Scientist: The target is a quercetin dioxygenase-like cupin family protein from Actinoplanes. Its site spans several strands and neighboring loops, and the binder is a nanobody, numbered sequentially rather than by an antibody scheme.

Target: MEIVRPEPETLRQISHHGSVGLTAQALLRTGSVAMTVLRVAPGGEIGDHPALRDQTLLITEGAGQVRSGDGPWHDVIAGDAVRWAAGESHTTRSAPGLTAVAVEVA

Starting binder: QWQLVESGGGLVQAGGSLRLSCTASGFTASDYNVGWYRQTAGNEREWVAFILDDDVLFYADSVKGRFTISRDNAKNTVYLQMNSLKPEDTAVYYCAAVGRWNWDRWHWGQGTPVTVSS

This is the structural model for those sequences.
């Protein structure tokens, strides 16, 4: 049994795609599946980028908004899951801050 | 150690064509997801096309049917063939490489400018 506990000292700052207040840490990486914890600080953003693989974003804490491409924003809260298809561009933002797990399947 | 070098940019008239090249050194490009981005002044980079490590391709809606991404593994090079160019395609074009997963480390080239005159 292994417990993985993301802490401020193990989370990596992410600034690519114009992201603001974003940190990340791997929970699982295989050849077929990756799971990554993402933390968005209050007022932060995961900048617009393509889903390279089919992606599920599970919101585990907080609230925010997501959109596909340049479409309308949709509210999300803890417990919600967002699915994006490979090739789909998307953005996530959060005024209060949020934590999510991104699951990518190849 | 790891390098991506873009080339093939320039000035072209609307309706014309260009082929951009992205040559990798220090790693095997076919083991990575490789894509093209473009950037206009004062704006964020926007993605254009990707070729994935398993040869799956996808394109931004604005370039579908006009641009083709491909790879020559013997030359460790990824190409972007740009046809039917429009003035709105004017930008600095960047090559990017990332491992299988989106939150892996991203590597970027220096960019190659493309200008499409009307």
């Amino acid at each position: 049994m292994e417990i993985v506990r993301p802490e401020p000292e193990t989370l990596r700052q992410i600034s690519h795609h114009g992201s603001v207040g974003l940190t990340a840490q791997a929970l699982l990486r295989t050849g077929s599946v990756a799971m990554t914890v993402l933390r968005v600080a209050p007022g932060g953003e995961i900048g617009d980028h393509p889903a390279l693989r089919d992606q599920t974003l599970l919101i585990t804490e907080g609230a925010g908004q997501v959109r596909s491409g340049d479409g309308p924003w949709h509210d999300v809260i803890a417990g919600d899951a967002v699915r994006w298809a490979a090739g789909e561009s998307h953005t996530t933002r959060s005024a209060p801050g949020l934590t999510a797990v991104a699951v990518e399947v190849a | 150690q790891w390098q991506l070098v873009e080339s093939g940019g320039g000035l072209v008239q609307a309706g014309g064509s260009l082929r951009l090249s992205c040559t990798a050194s220090g790693f095997t490009a076919s083991d990575y997801n490789v894509g093209w981005y473009r950037q206009t002044a004062g704006n964020e980079r926007e993605w254009v096309a990707f070729i994935l490590d398993d040869d799956v391709l996808f394109y931004a809606d604005s370039v579908k049917g006009r641009f083709t991404i491909s790879r020559d593994n013997a030359k460790n090079t990824v190409y972007l063939q740009m046809n039917s160019l429009k003035p709105e395609d004017t930008a600095v074009y960047y090559c990017a490489a990332v491992g299988r997963w989106n939150w892996d480390r991203w590597h970027w080239g220096q960019g190659t400018p493309v200008t499409v005159s009307s």

Colleague: Every structure and outcome here is a computational prediction, with no laboratory measurement behind it.

Scientist: Does changing the binder's tryptophan 101 to tyrosine and asparagine 102 to proline weaken its modelled hold?

Colleague: In CDR3, Trp101 lies against target residues including Arg29, Val33 and Ala34, while Asn102 hydrogen-bonds to target His49 and, through its backbone, Glu104. The predicted hold is far weaker, so the starting design stays. No reliable pose emerges. Proline may disrupt that backbone bond, but neither replacement is isolated.

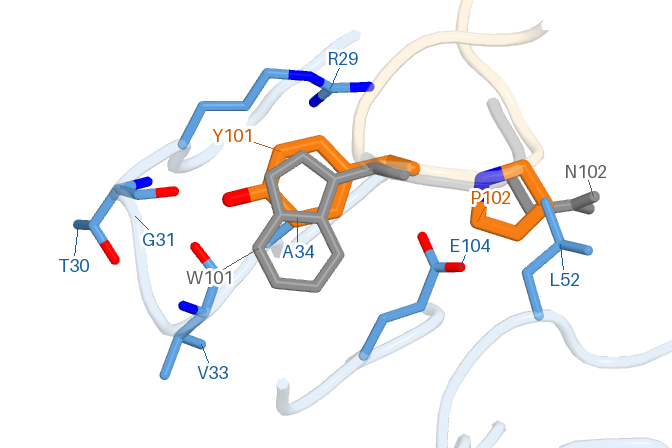
Tryptophan 101 to tyrosine and asparagine 102 to proline on the earlier pose, old side chains gray, new orange, and target residues including Arg29 and Glu104 blue. The close-ups each come from a single predicted structure, whose polar contacts are dashed; some don't hold up in repeat predictions, and the text doesn't count them.

Scientist: How would you classify leucine 57 to threonine with tryptophan 101 to phenylalanine?

Colleague: Leu57, in CDR2, has no lasting target contact, and Trp101 occupies the patch just described. Predicted affinity improves, making this variant the current lead. Thr57 also makes no steady contact, while Phe101 keeps most of the packing. The smaller ring may seat the loop better, though either replacement could be responsible.

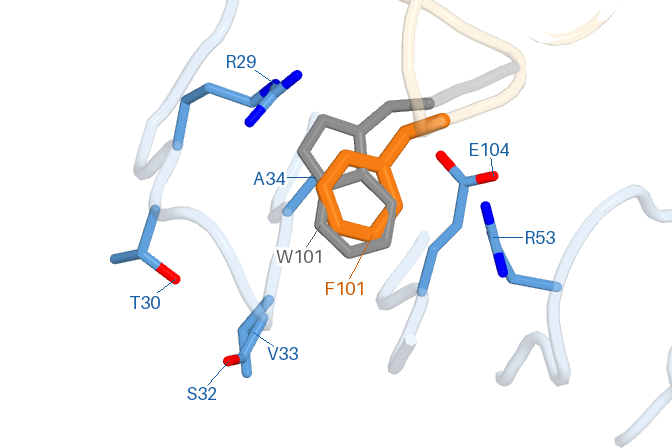
Tryptophan 101 to phenylalanine, beside target Arg29, Val33 and Ala34.

Scientist: Is asparagine 102 to arginine bad news for expected binding?

Colleague: Asn102 now hydrogen-bonds to target Glu104 and the backbone of Pro50 and Leu52. Yes, predicted binding suffers greatly. Arg102 loses those bonds and lies against target Arg29, where the positive charges probably repel.

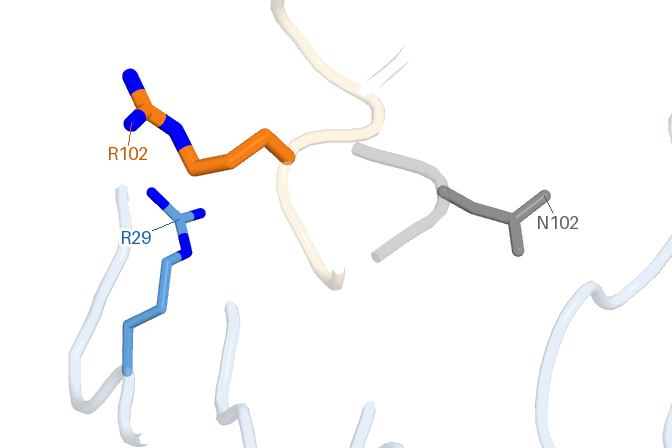
Asparagine 102 to arginine near target Arg29, with the old binder overlaid on the new pose.

Scientist: I can only afford improvements. Does phenylalanine 50 to isoleucine qualify?

Colleague: Phe50, in CDR2, rests on target Pro50 and Leu52. Predicted binding is about level, so it doesn't. Isoleucine touches the same pair, suggesting that a nonpolar side chain suffices without a ring.

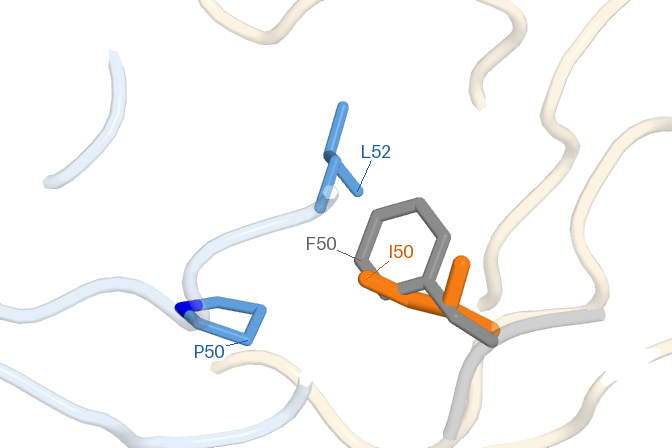
Phenylalanine 50 to isoleucine, beside target Pro50 and Leu52.

Scientist: Is the nanobody predicted to bind better on changing tryptophan 103 to glycine?

Colleague: Trp103, in CDR3, nestles among target Leu22, Thr36, Leu38, Ile46 and His49, and its backbone bonds to Arg12. No, modelled binding is worse. Glycine only grazes target Glu104, probably leaving that largely nonpolar pocket empty.

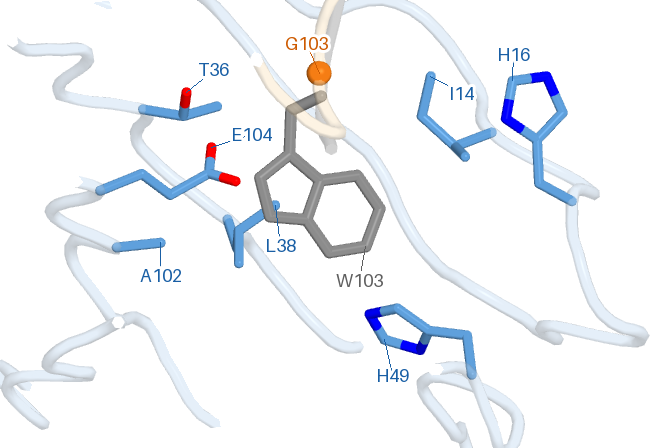
Tryptophan 103 to glycine, with target Thr36, Leu38 and His49.

Scientist: Does leucine 52 to phenylalanine with tryptophan 106 to aspartate loosen the computed hold?

Colleague: The binder's Leu52, in CDR2, touches the target's Leu52, while Trp106, in CDR3, covers target His16, His17 and Leu52. Yes, the predicted hold falls sharply. There is no dependable pose to interpret, though trading a broad ring for a small charged group could cost packing.

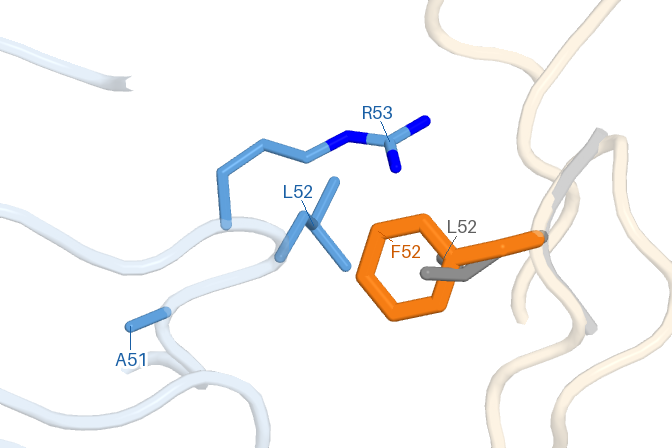
Leucine 52 to phenylalanine on the earlier pose, near target Leu52 and Arg53.

Scientist: Is arginine 100 to tyrosine with arginine 105 to glutamine enhancing, neutral or detrimental?

Colleague: In CDR3, Arg100 hydrogen-bonds to target Arg53 and the Gly31 backbone, and touches Ala106. Arg105 just brushes target Arg12. The pair is predicted to be detrimental. Tyr100 keeps the Arg53 bond but loses the one to Gly31, which may matter, and Gln105 has no stable contact.

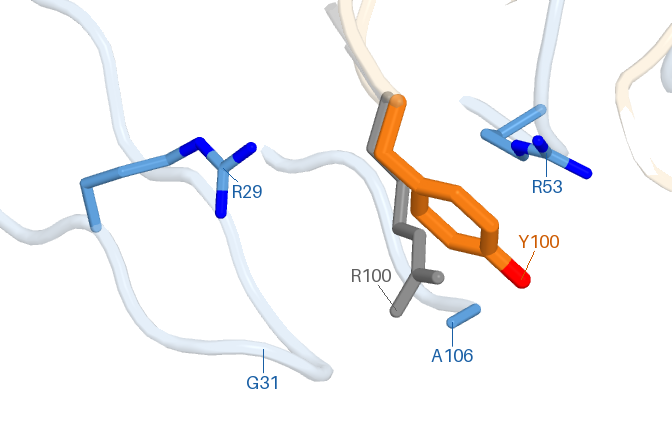
Arginine 100 to tyrosine, with target Gly31, Arg53 and Ala106.

Scientist: Do phenylalanine 101 to proline and aspartate 104 to proline spell trouble?

Colleague: Phe101 covers the patch around target Ala34, and the binder's Asp104 forms a salt bridge with target Arg29. Yes, computed binding drops steeply. No clear pose is found. Two prolines may distort CDR3, besides removing a ring and a complementary charge.

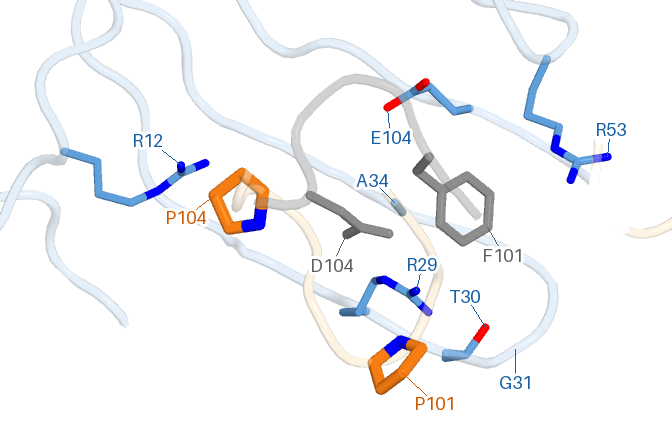
Phenylalanine 101 and aspartate 104 to proline on the earlier pose, near target Arg29 and Ala34.

Scientist: Does leucine 52 to threonine with asparagine 102 to glycine earn a place?

Colleague: Both old residues touch target Leu52, and Asn102 makes the hydrogen bonds described earlier. No, expected binding is roughly flat. Thr52 makes only glancing contact, while Gly102 keeps the backbone bond to target Glu104. The asparagine side chain seems dispensable, although a salt bridge from binder Asp54 to target Arg53 returns and may compensate.

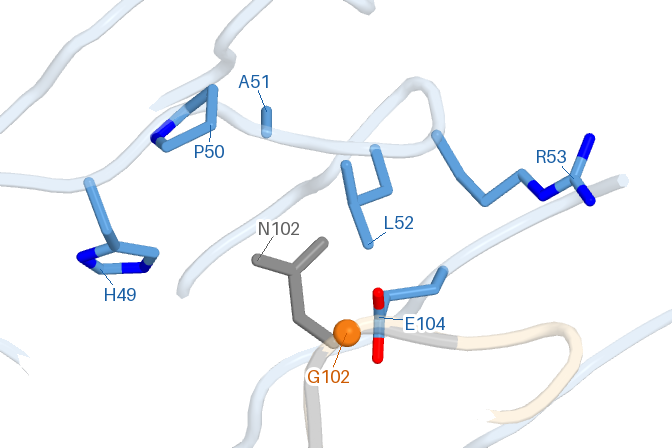
Asparagine 102 to glycine, with target Pro50, Leu52 and Glu104.

Scientist: Is modelled binding better with phenylalanine 101 to valine?

Colleague: Phe101 contacts target Arg29, Ser32, Val33, Ala34, Arg53, Glu104 and Ala106. No, it is predicted to be about the same. Valine retains only Glu104, so that broad packing may be less important than it looks, or new CDR2 contacts with target Arg53 and Pro50 may offset its loss.

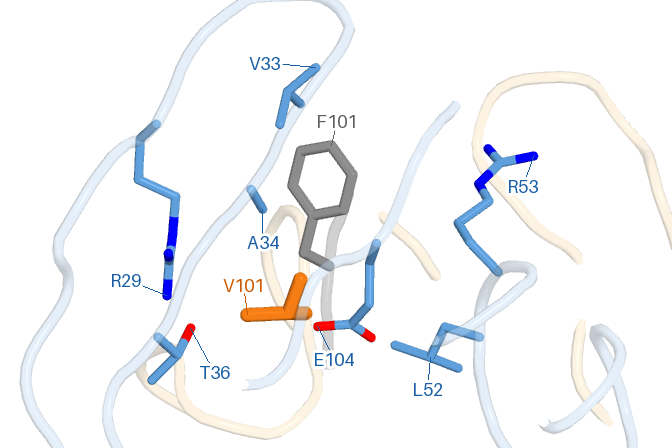
Phenylalanine 101 to valine, with target Val33, Ala34 and Glu104.

Scientist: Do aspartate 55 to glycine and valine 56 to arginine reduce the expected hold?

Colleague: Neither CDR2 residue touches the target consistently. No, the predicted hold becomes firmer, and both replacements join the current lead. Gly55 has no steady contact either, and Arg56 sits near the like charge of target Arg53. Binder Phe101 gains packing on target Val105, but the contacts don't really explain the improvement.

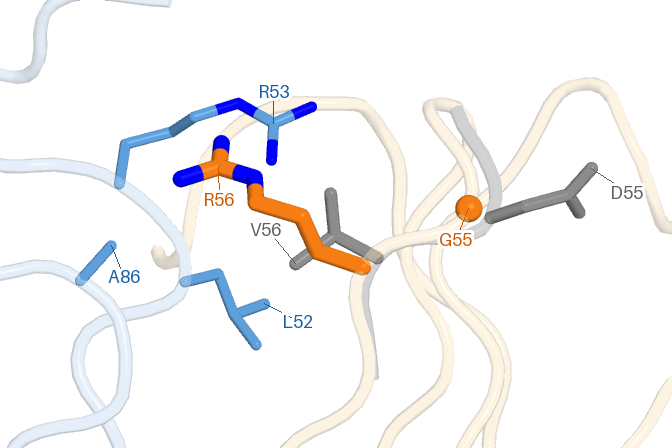
Aspartate 55 to glycine and valine 56 to arginine, with target Leu52, Arg53 and Ala86.

Scientist: How do you classify phenylalanine 58 to tryptophan with tryptophan 106 to phenylalanine?

Colleague: Phe58, in CDR2, lies against target Ala86 and Gly87, and Trp106 against target His16, His17 and Leu52. The prediction is neutral, so neither is kept. Trp58 adds a hydrogen bond to the backbone of target Leu52, while Phe106 keeps only the histidines. Gain and loss may cancel.

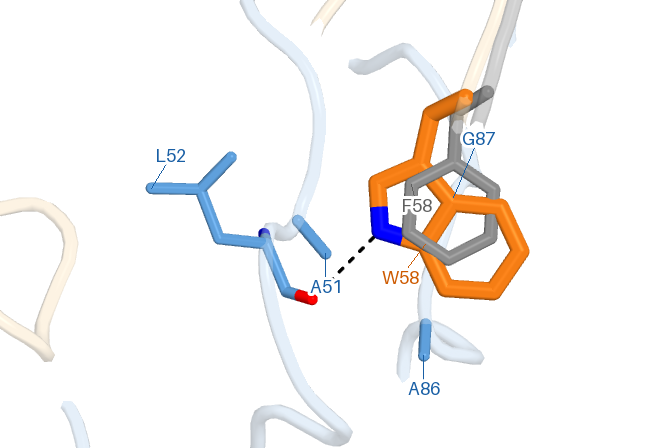
Phenylalanine 58 to tryptophan, with target Leu52, Ala86 and Gly87.

Scientist: Is phenylalanine 101 to leucine with asparagine 102 to leucine bad news?

Colleague: Phe101 sits on the target's Ala34 patch, and Asn102 bonds to target Pro50, Leu52 and Glu104. Yes, predicted binding suffers badly. The pose is too uncertain to show why. Each position tolerates other replacements, so leucine's shape or the combination may be at fault.

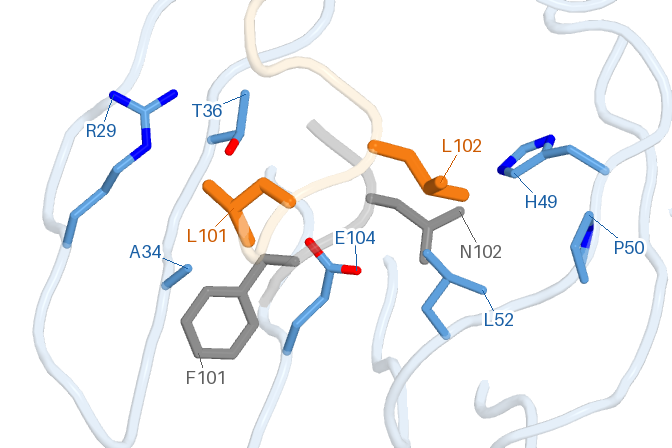
Phenylalanine 101 and asparagine 102 to leucine, with target Ala34, His49 and Glu104.

Scientist: Does asparagine 102 to phenylalanine qualify for my budget?

Colleague: Asn102 has those same bonds and also leans on target Leu52. It qualifies: predicted binding goes up, and this variant becomes the current lead. Phe102 keeps the backbone bond to target Glu104 and packs against His16, His17, His49 and Leu52. A flat ring among the histidines plausibly outweighs the lost hydrogen bonds.

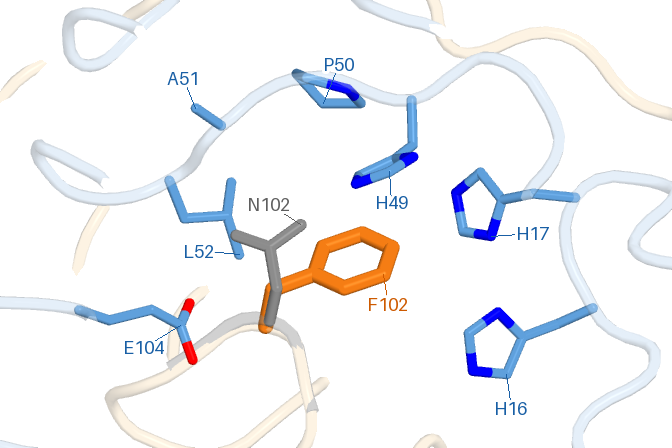
Asparagine 102 to phenylalanine, with target His16, His17, His49 and Leu52.

Scientist: Is it predicted to bind better with arginine 100 to phenylalanine?

Colleague: Arg100 still engages target Gly31, Arg53 and Ala106. No, modelled binding is far worse. Phe100 retains only its backbone bond to Arg53. Both aromatic replacements lose the Gly31 bond, suggesting that arginine's reach and hydrogen bonding outweigh any repulsion from Arg53.

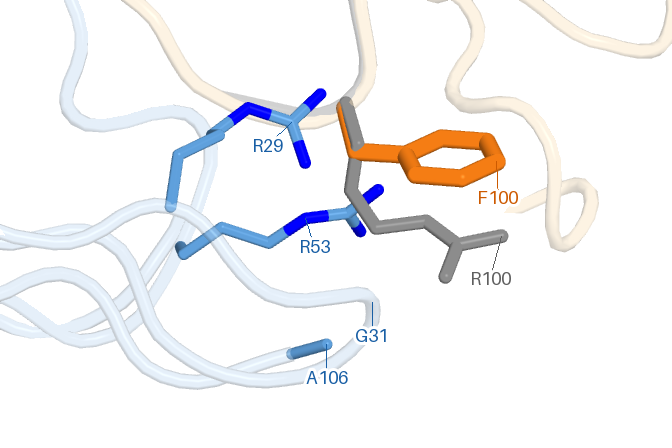
Arginine 100 to phenylalanine, with target Gly31, Arg53 and Ala106.

Scientist: Does valine 98 to phenylalanine with tryptophan 106 to asparagine weaken the modelled hold?

Colleague: Val98, in CDR3, skims target Leu52, and Trp106 covers target His16 and His17. Yes, the predicted hold is much weaker. Phe98 presses against that leucine, and Asn106 offers only a hydrogen bond to His16. Lost aromatic packing is a likely cause, though added bulk at 98 could contribute.

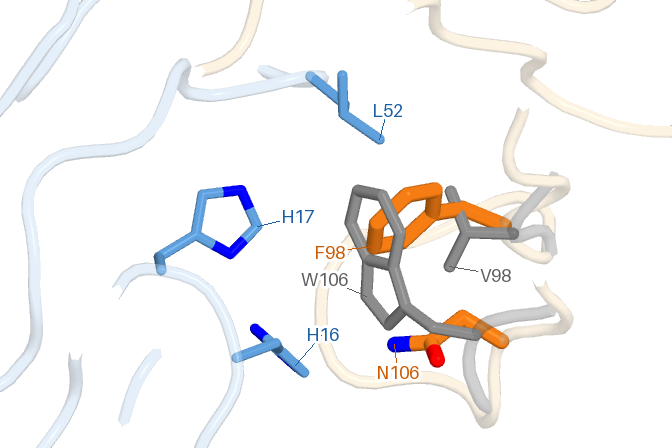
Valine 98 to phenylalanine and tryptophan 106 to asparagine, with target His16, His17 and Leu52.

Scientist: Is tryptophan 103 to isoleucine enhancing, neutral or detrimental?

Colleague: Trp103 fills the pocket lined by target Leu22, Thr36, Leu38 and Ile46. The predicted effect is strongly detrimental. Ile103 keeps the backbone bond to target Arg12 but packs only against Ala24 and Thr36. As the glycine variant also suggests, the pocket seems to need a large side chain.

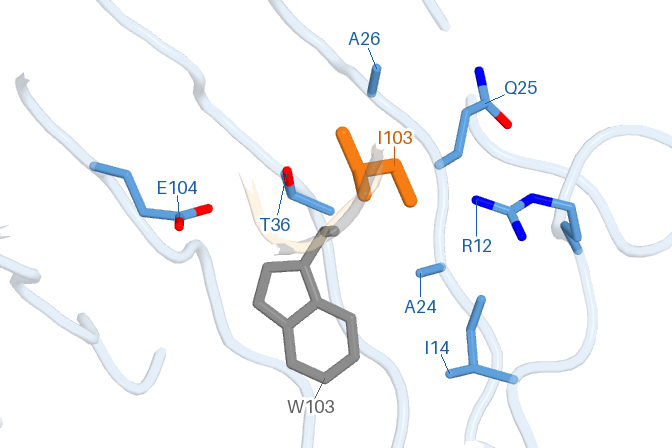
Tryptophan 103 to isoleucine, with target Arg12, Ala24 and Thr36.

Scientist: Which design comes out best overall?

Colleague: The one carrying aspartate 55 to glycine, valine 56 to arginine, leucine 57 to threonine, tryptophan 101 to phenylalanine and asparagine 102 to phenylalanine. It is predicted to bind far better than the start, with a confidently modelled interface.

Final binder: QWQLVESGGGLVQAGGSLRLSCTASGFTASDYNVGWYRQTAGNEREWVAFILDDGRTFYADSVKGRFTISRDNAKNTVYLQMNSLKPEDTAVYYCAAVGRFFWDRWHWGQGTPVTVSS

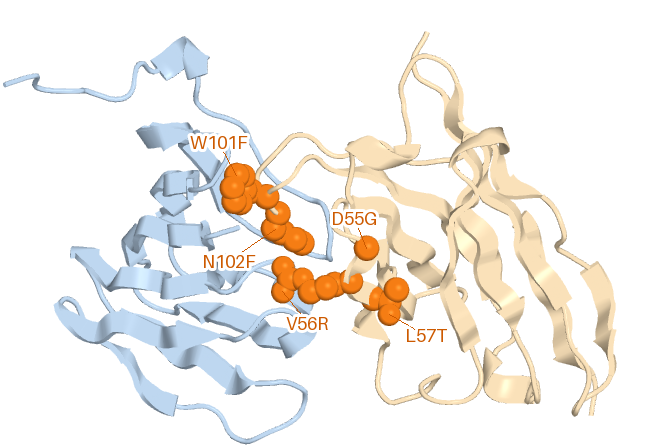
The final complex, target pale blue and binder pale orange, with side chains that differ from the start as orange spheres.

Scientist: So what does this target want from a binder?

Colleague: The predictions favor an aromatic CDR3: Trp103 in the target's nonpolar pocket, Phe102 among its histidines, and a ring at binder position 106 against target His16 and His17. They also favor Arg100 reaching the backbone of target Gly31. Binder position 101 accepts phenylalanine or valine, and 50 accepts phenylalanine or isoleucine. Binder Asp53, Asp54 and Asp104 pair with target arginines, though none is tested alone, and Gly55 with Arg56 helps for unclear reasons.

The predictions disfavor shrinking binder residue 103, a ring at 100 and arginine at 102. On the weaker evidence of paired replacements, they also argue against prolines in CDR3, leucines at both 101 and 102, and small polar residues at 106.